The binder covered a patch on the thioredoxin domain of rice chloroplastic thioredoxin-like 1-2 (Oryza sativa subsp. japonica), where hydrophobic helical side chains lie beside a loop and a strand with exposed backbone.

Target sequence: PRRSRPVPRNLVAPVQMNLAFAKATKWWEKGLQPNMREVESAQDLVDSLTNAGDNLVIVDFFSPGCGGCRALHPKICQIAEQNPDVLFLQVNYEEHKSMCYSLHVHVLPFFRFYRGAQGRLCSFSCTNATIKKFRDALAKHKP

Starting minibinder, 81 residues: NELTPAQKRMNKLFLIILQAEGAEEAKELMAKFILESDGLSDKEYNELYAKLKKMNKKEFQEFIKEVLEEAEEEVKEEAAQ

This is the structural model for those sequences.
Amino acid sequence: PRRSRPVPRNLVAPVQMNLAFAKATKWWEKGLQPNMREVESAQDLVDSLTNAGDNLVIVDFFSPGCGGCRALHPKICQIAEQNPDVLFLQVNYEEHKSMCYSLHVHVLPFFRFYRGAQGRLCSFSCTNATIKKFRDALAKHKP
Amino acid sequence: NELTPAQKRMNKLFLIILQAEGAEEAKELMAKFILESDGLSDKEYNELYAKLKKMNKKEFQEFIKEVLEEAEEEVKEEAAQ
Repeated sequence: PRRSRPVPRNLVAPVQMNLAFAKATKWWEKGLQPNMREVESAQDLVDSLTNAGDNLVIVDFFSPGCGGCRALHPKICQIAEQNPDVLFLQVNYEEHKSMCYSLHVHVLPFFRFYRGAQGRLCSFSCTNATIKKFRDALAKHKP
Repeated sequence: NELTPAQKRMNKLFLIILQAEGAEEAKELMAKFILESDGLSDKEYNELYAKLKKMNKKEFQEFIKEVLEEAEEEVKEEAAQ
């Protein structure tokens, strides 16, 4: 049988509860588009890739204390809104250190582009000042 | 704290899926993964790799899902003992 989880991996209902507690909302949870979500585990990340088919998946590595990540976040949300067919997955470095280390994530903000489970397309770091790197990679790998 | 044998195999599989640069490297790494885990002969390995190279995108993604499911079942079976 396929992998099963008794409870939803994506807690969409808690997103509505988080809006009820908006003053306690963390910056990386603000402004999220329907095609954005936080990764729960390495398993969740892998499952997301295998279920994405031929769609572009962008993995956004951040940490709560990363000022560059926080500054970039509104722009990433804007790009996600403009590209609803692309899946944006956020990985909180502080919650997934072992996975991030294995994936050689040594600088933040950091991005990895995938087309489903077909292997990594590219990876890079960027900031608001170098957002062109992100836009160029997106233009190159969108169908 | 130490990973079990089935968990180690699953982690190797995760790394292949996440680290491989493009589909051709992913296919080669998958063939080597199966060689190691199943103890394939040279002939069996060559046949597997040739088969993987012929797979289109959809076929390869389904193959990956099947290998993941098998790895996950092994972890569950191991934990149940």

All structures here were predicted, and each outcome was computed from the modelled interface rather than measured.

At the start, F14, I17 and L18 of the binder's first helix gathered around target V46. Binder Q19 ended that helix, and the following loop ran along target Q118 to R120, while the fourth helix lay across target V46, G53 and A117. Each mutant was made from the baseline, the best design so far, and its swaps were carried forward only if it ranked higher.

## Mutant 1: E72->K

The E72->K mutant was predicted to outperform the starting design. In the fourth helix, E72 had only grazed target Q43. Lysine rested against Q43 and formed a salt bridge with target D47, so placing a positive charge beside that acid probably explains the gain. K72 joined the baseline.

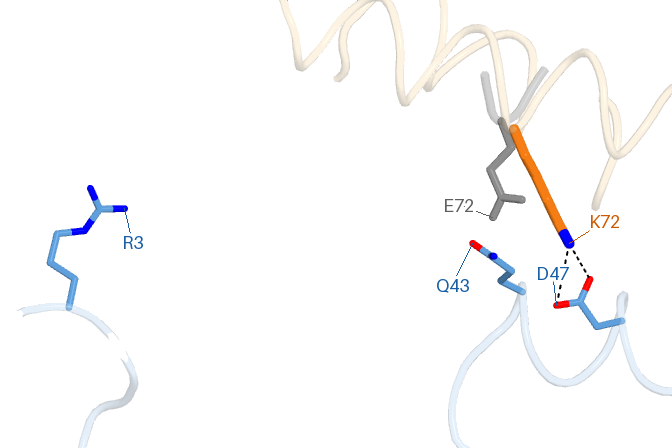
E72->K beside target Q43 and D47, with the old side chain gray, the new one orange and target residues blue. In every panel, a dashed line is a polar contact in that particular model; the text goes by what most predictions agree on, which may be fewer bonds.

## Mutant 2: E21->K and A26->S

With E21->K and A26->S applied, binding was expected to strengthen. Loop residue 21 gave up its salt bridge to target R120, while S26 in the second helix came into light contact with target A117 and Q118. Binder Q19 gained a backbone hydrogen bond to R120, and Q61 lost its bond to target T50. These mixed changes do not clearly explain the gain, and neither swap can be credited alone. Both were kept.

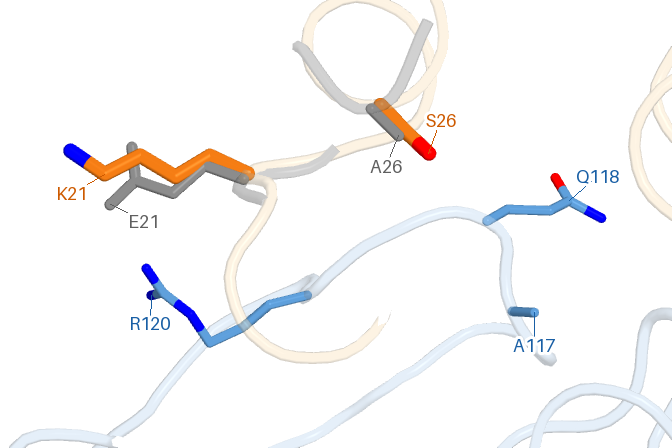
E21->K and A26->S near target A117, Q118 and R120.

## Mutant 3: I64->A

Installing I64->A gave an inferior binder in the prediction. Isoleucine had reached from the fourth helix to press against target A117, which the shorter alanine hardly met. Binder Q61 made new contacts, but K57 also came close to the like charge of target R115. I64 stayed.

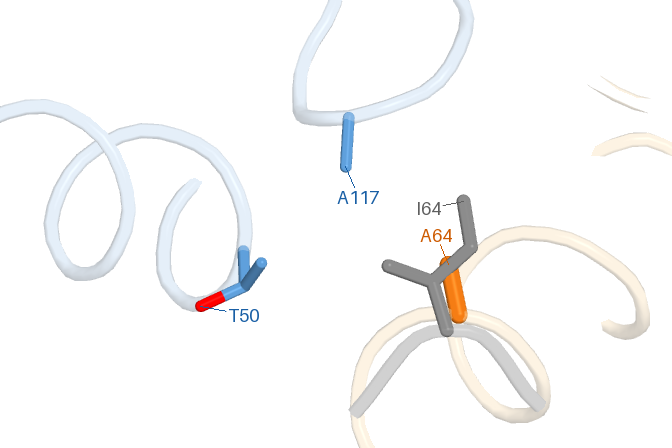
I64->A near target T50 and A117.

## Mutant 4: A20->Q and K72->Y

Applied to the baseline, A20->Q and K72->Y disfavored modelled binding. Q20 preserved the backbone bond to target R120, while tyrosine replaced the salt bridge to target D47 with packing and a hydrogen bond. Binder Q19 also lost its bond to target R112, and G22 its bond to R120. Either the missing charge or the disturbed loop could be responsible.

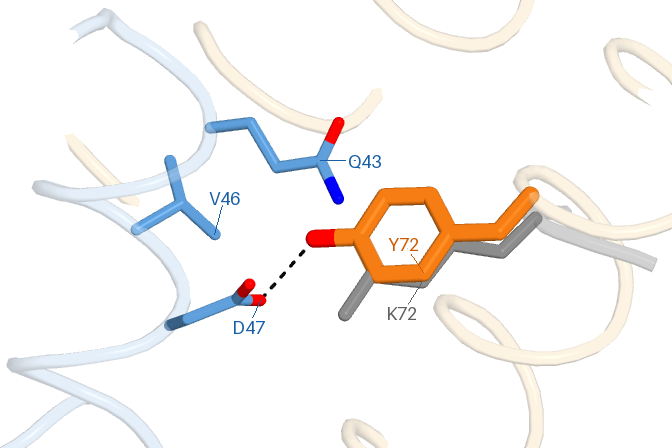
K72->Y beside target Q43, V46 and D47.

## Mutant 5: I64->S

The I64->S mutant was computed to underperform the baseline by a wide margin. Small, polar serine made no lasting contact with the target, leaving A117 without this partner. Together with the alanine result, this suggests that position 64 needs enough nonpolar bulk to span the gap.

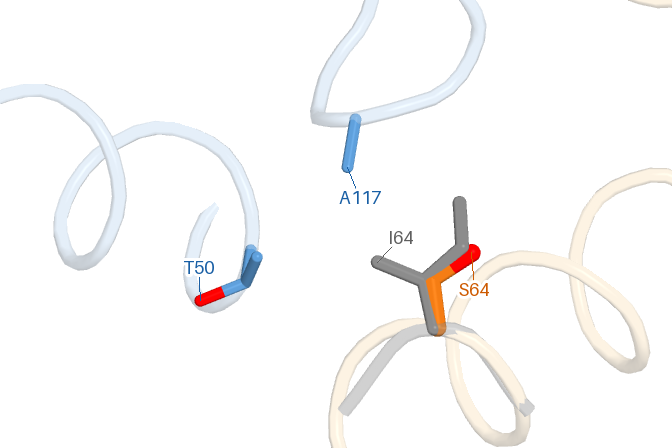
I64->S near target T50 and A117.

## Mutant 6: L18->V and Q19->M

With L18->V and Q19->M, predicted binding deteriorated sharply. L18 had nestled among target L45, V46 and L103, and the Q19 side chain had hydrogen-bonded to target R112 and the S102 backbone. The mutant could not be placed reliably on the target. Valine's shorter reach and methionine's lack of an amide are both plausible causes.

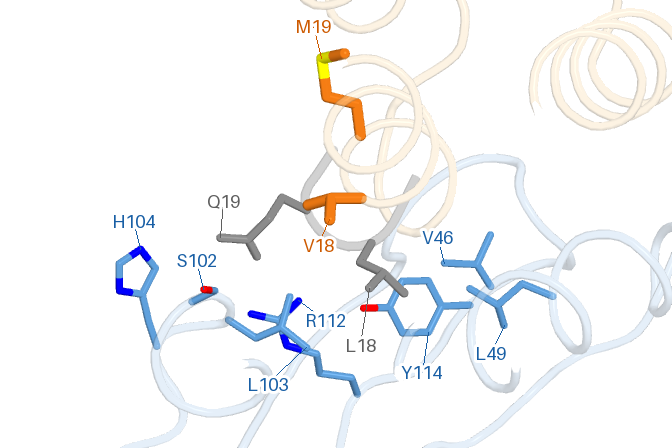
L18->V and Q19->M laid onto the baseline pose, near target V46, S102, L103 and R112.

## Mutant 7: F14->M

The F14->M mutant roughly matched the baseline in the prediction. Methionine covered target A42, Q43 and V46 just as phenylalanine had, suggesting that a long, flexible hydrophobic chain can stand in for the ring. With no clear gain, F14 remained.

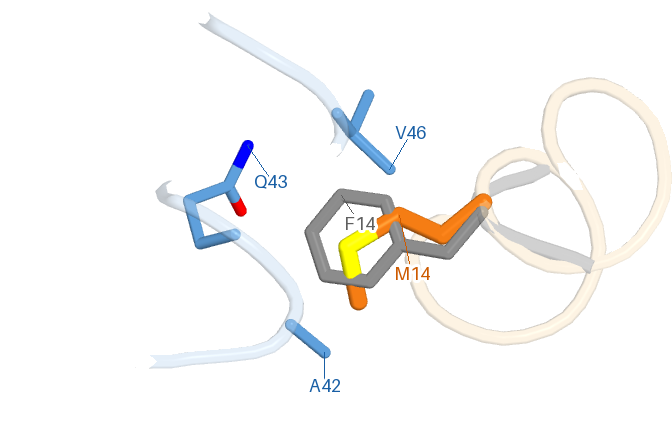
F14->M beside target A42, Q43 and V46.

## Mutant 8: A20->L and G22->N

When A20->L and G22->N were applied, binding was expected to weaken greatly. Both original loop residues had bonded backbone to backbone with target R120, and the mutant had no dependable binding pose. Larger side chains may have crowded this close approach or changed the loop's shape.

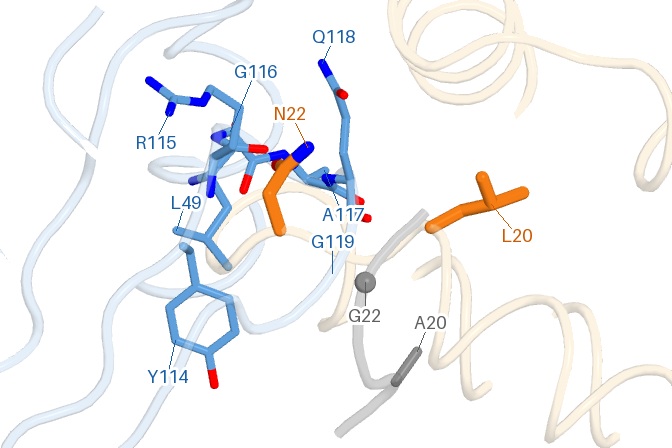
A20->L and G22->N laid onto the baseline pose, near target Y114 through G119.

## Mutant 9: L18->W and Q19->Y

With L18->W and Q19->Y installed, the design was modelled as a far inferior binder. No convincing complex emerged. Two large rings probably could not fit where leucine had met target L45, V46 and L103 and glutamine had bonded to target R112, although their separate effects are unknown.

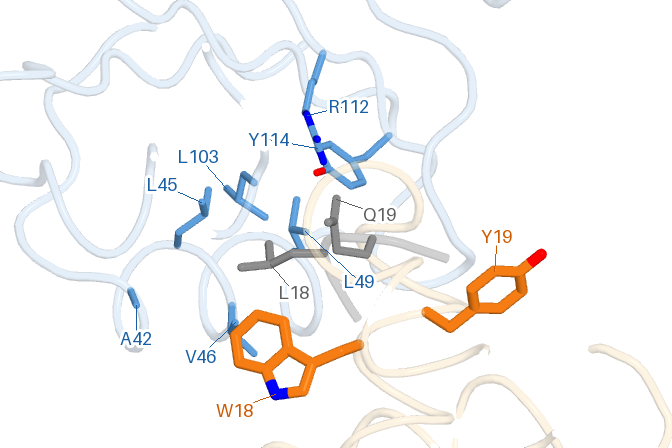
L18->W and Q19->Y laid onto the baseline pose, near target L45, V46, L103 and R112.

## Mutant 10: F14->A and K21->R

Together, F14->A and K21->R strongly disfavored predicted binding. The binder's placement became uncertain. Alanine removed the ring that had covered target A42, Q43 and V46, whereas arginine preserved the charge of a residue that only skimmed target R120. Lost packing seems the likelier cause, but neither swap was tested alone.

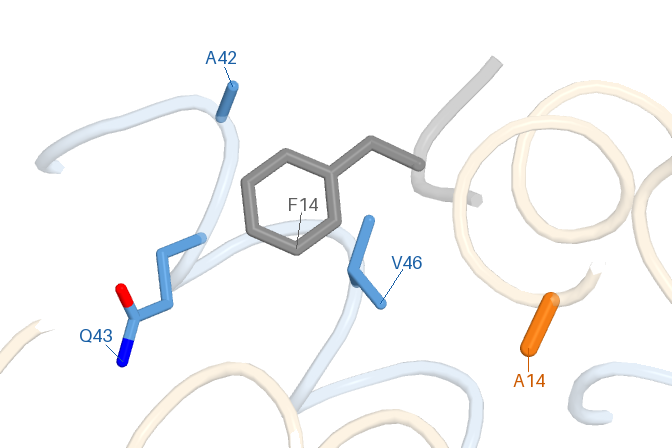
F14->A laid onto the baseline pose, beside target A42, Q43 and V46.

## Mutant 11: G22->Q and A23->N

The mutant carrying G22->Q and A23->N was computed to fall far below the baseline. At the entry to the second helix, G22 and A23 had paired with the backbones of target R120 and Q118, respectively. Their replacements yielded no trustworthy pose, perhaps because the turn needs small residues to lie against the strand.

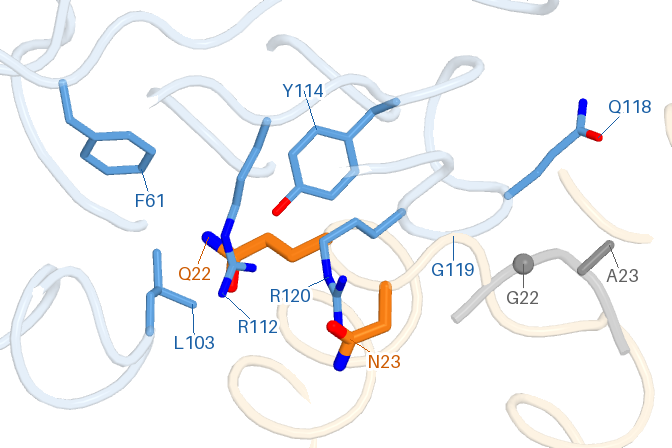
G22->Q and A23->N laid onto the baseline pose, near target Y114, Q118, G119 and R120.

## Mutant 12: K57->S

With K57->S, predicted binding improved over the baseline. In the fourth helix, lysine had leaned on target Q118, whereas serine hydrogen-bonded to D54 in a target loop. A short hydroxyl side chain may suit this spot because it can bond to the carboxylate with little flexibility to lose. S57 was carried forward.

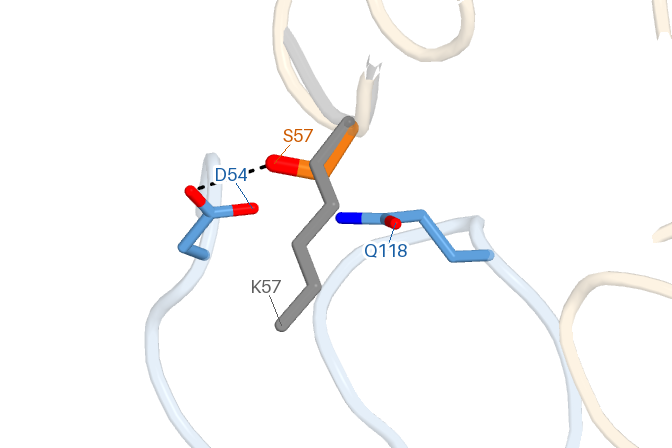
K57->S near target D54 and Q118.

## Mutant 13: F14->I and K21->A

The combination of F14->I and K21->A was predicted to underperform the new baseline. Isoleucine retained phenylalanine's target partners, and alanine, like lysine, just brushed target R120. However, binder Q19 lost its bond to target R112, and L68 came away from target T50. Branched isoleucine might have shifted how the binder sat, though K21->A could also have contributed.

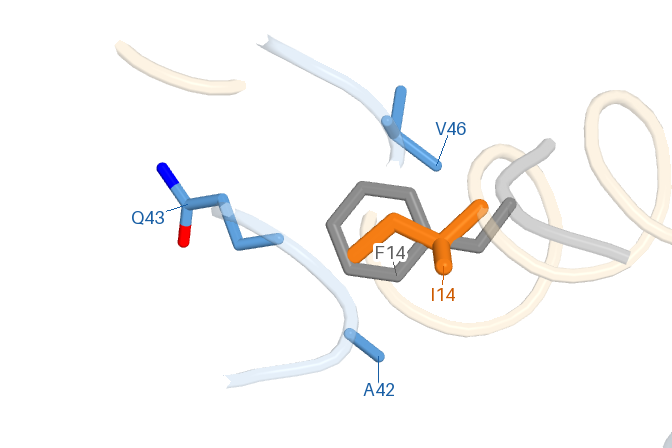
F14->I beside target A42, Q43 and V46.

## Mutant 14: I17->P

Once I17->P was applied, binding was expected to weaken severely. Proline kept the contact with target A117 but lost V46. Nearby, binder F14 lost target A42, and Q19 lost target L103 and R112, although L15 picked up target S102. Proline lacks the backbone NH used in helical hydrogen bonds, so it probably distorted the first helix.

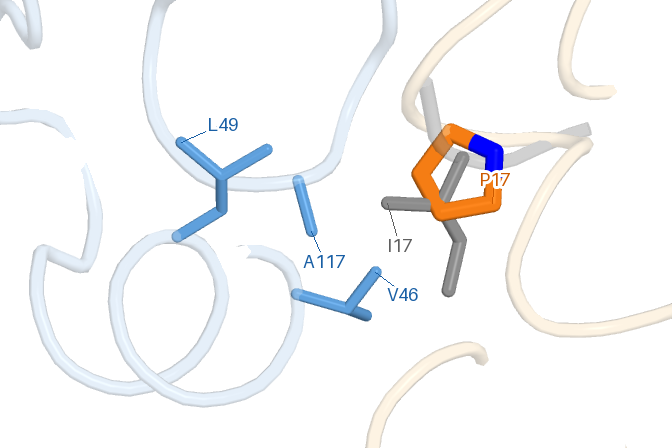
I17->P near target V46, L49 and A117.

## Mutant 15: L18->I and Q61->L

Installing L18->I and Q61->L produced a much poorer binder in the model. I18 kept its backbone bonds to target R112 and Y114 but no longer packed against V46. Leucine at 61 could not make glutamine's hydrogen bonds to the backbones of target G53 and A117, and binder L68 lost target T50. Both shape and polarity may have mattered.

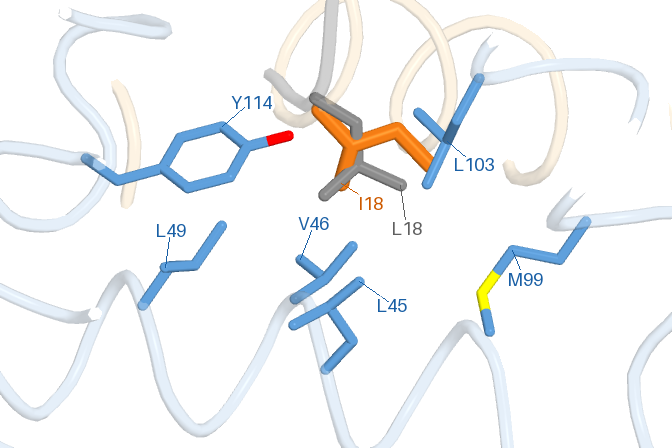
L18->I among target L45, V46, L103 and Y114.

## Mutant 16: L18->N

On its own, L18->N heavily disfavored computed binding. The mutant had no credible position on the target. Asparagine is close to leucine in size, but its polar amide is presumably costly to bury among target L45, V46 and L103.

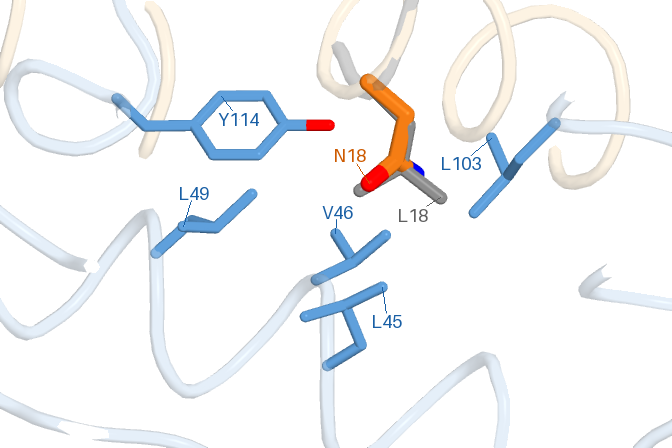
L18->N laid onto the baseline pose, among target L45, V46 and L103.

## Mutant 17: G22->S

The G22->S mutant was predicted to fall short of the baseline. Serine made only glancing contact with target Q118 to R120, and the backbone bonds from binder positions 19 and 22 to R120 both disappeared. Even a small side chain appeared to disturb the loop, consistent with the paired swaps at this position.

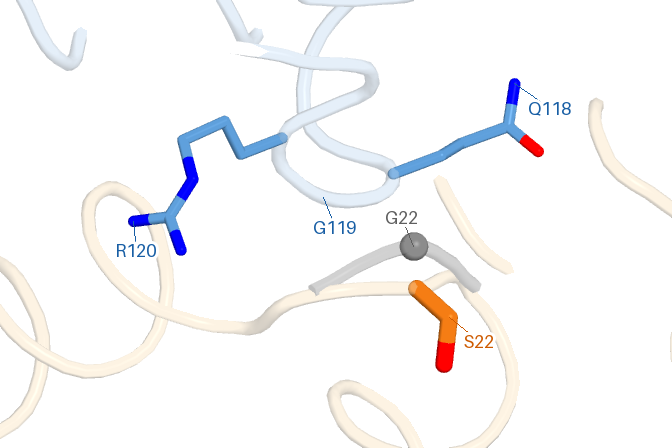
G22->S beside target Q118, G119 and R120.

## What the predictions favor

The best design was mutant 12, carrying E21->K, A26->S, K57->S and E72->K. Its predicted binding was far better than the start's, and its interface was modelled with confidence.

Final sequence: NELTPAQKRMNKLFLIILQAKGAEESKELMAKFILESDGLSDKEYNELYAKLKKMNSKEFQEFIKEVLEEAKEEVKEEAAQ

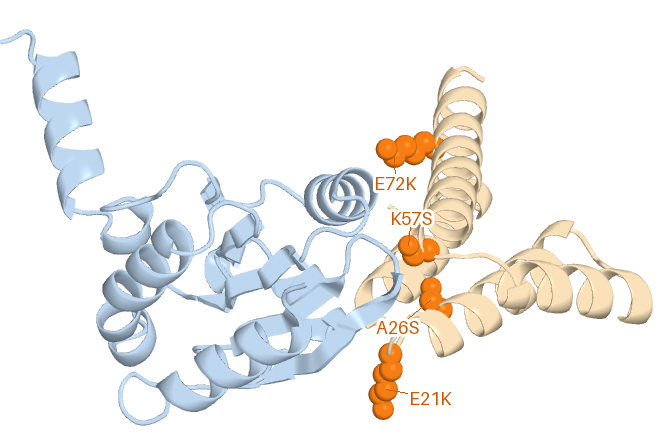
The final complex, with the target pale blue, the binder pale orange and side chains that differ from the start as orange spheres.

Against the target's helices, the predictions favor a fitted hydrophobic face on the binder: leucine at 18, phenylalanine or methionine at 14, and I17 and L68 around target V46. Position 64 needs a bulky nonpolar side chain such as isoleucine to reach target A117.

Along the strand, they favor small binder residues at 20, 22 and 23, especially glycine at 22, allowing backbone pairing with target Q118 and R120. Binder glutamines 19 and 61 supply further hydrogen bonds, while serine at 57 and lysine at 72 engage target D54 and D47. K21 and S26 were favored as a pair.

The changes to avoid are a polar residue at 18, proline at 17, a small side chain at 64 and added bulk at 22. Paired swaps also caution against shrinking 14, reshaping 18 or replacing either glutamine.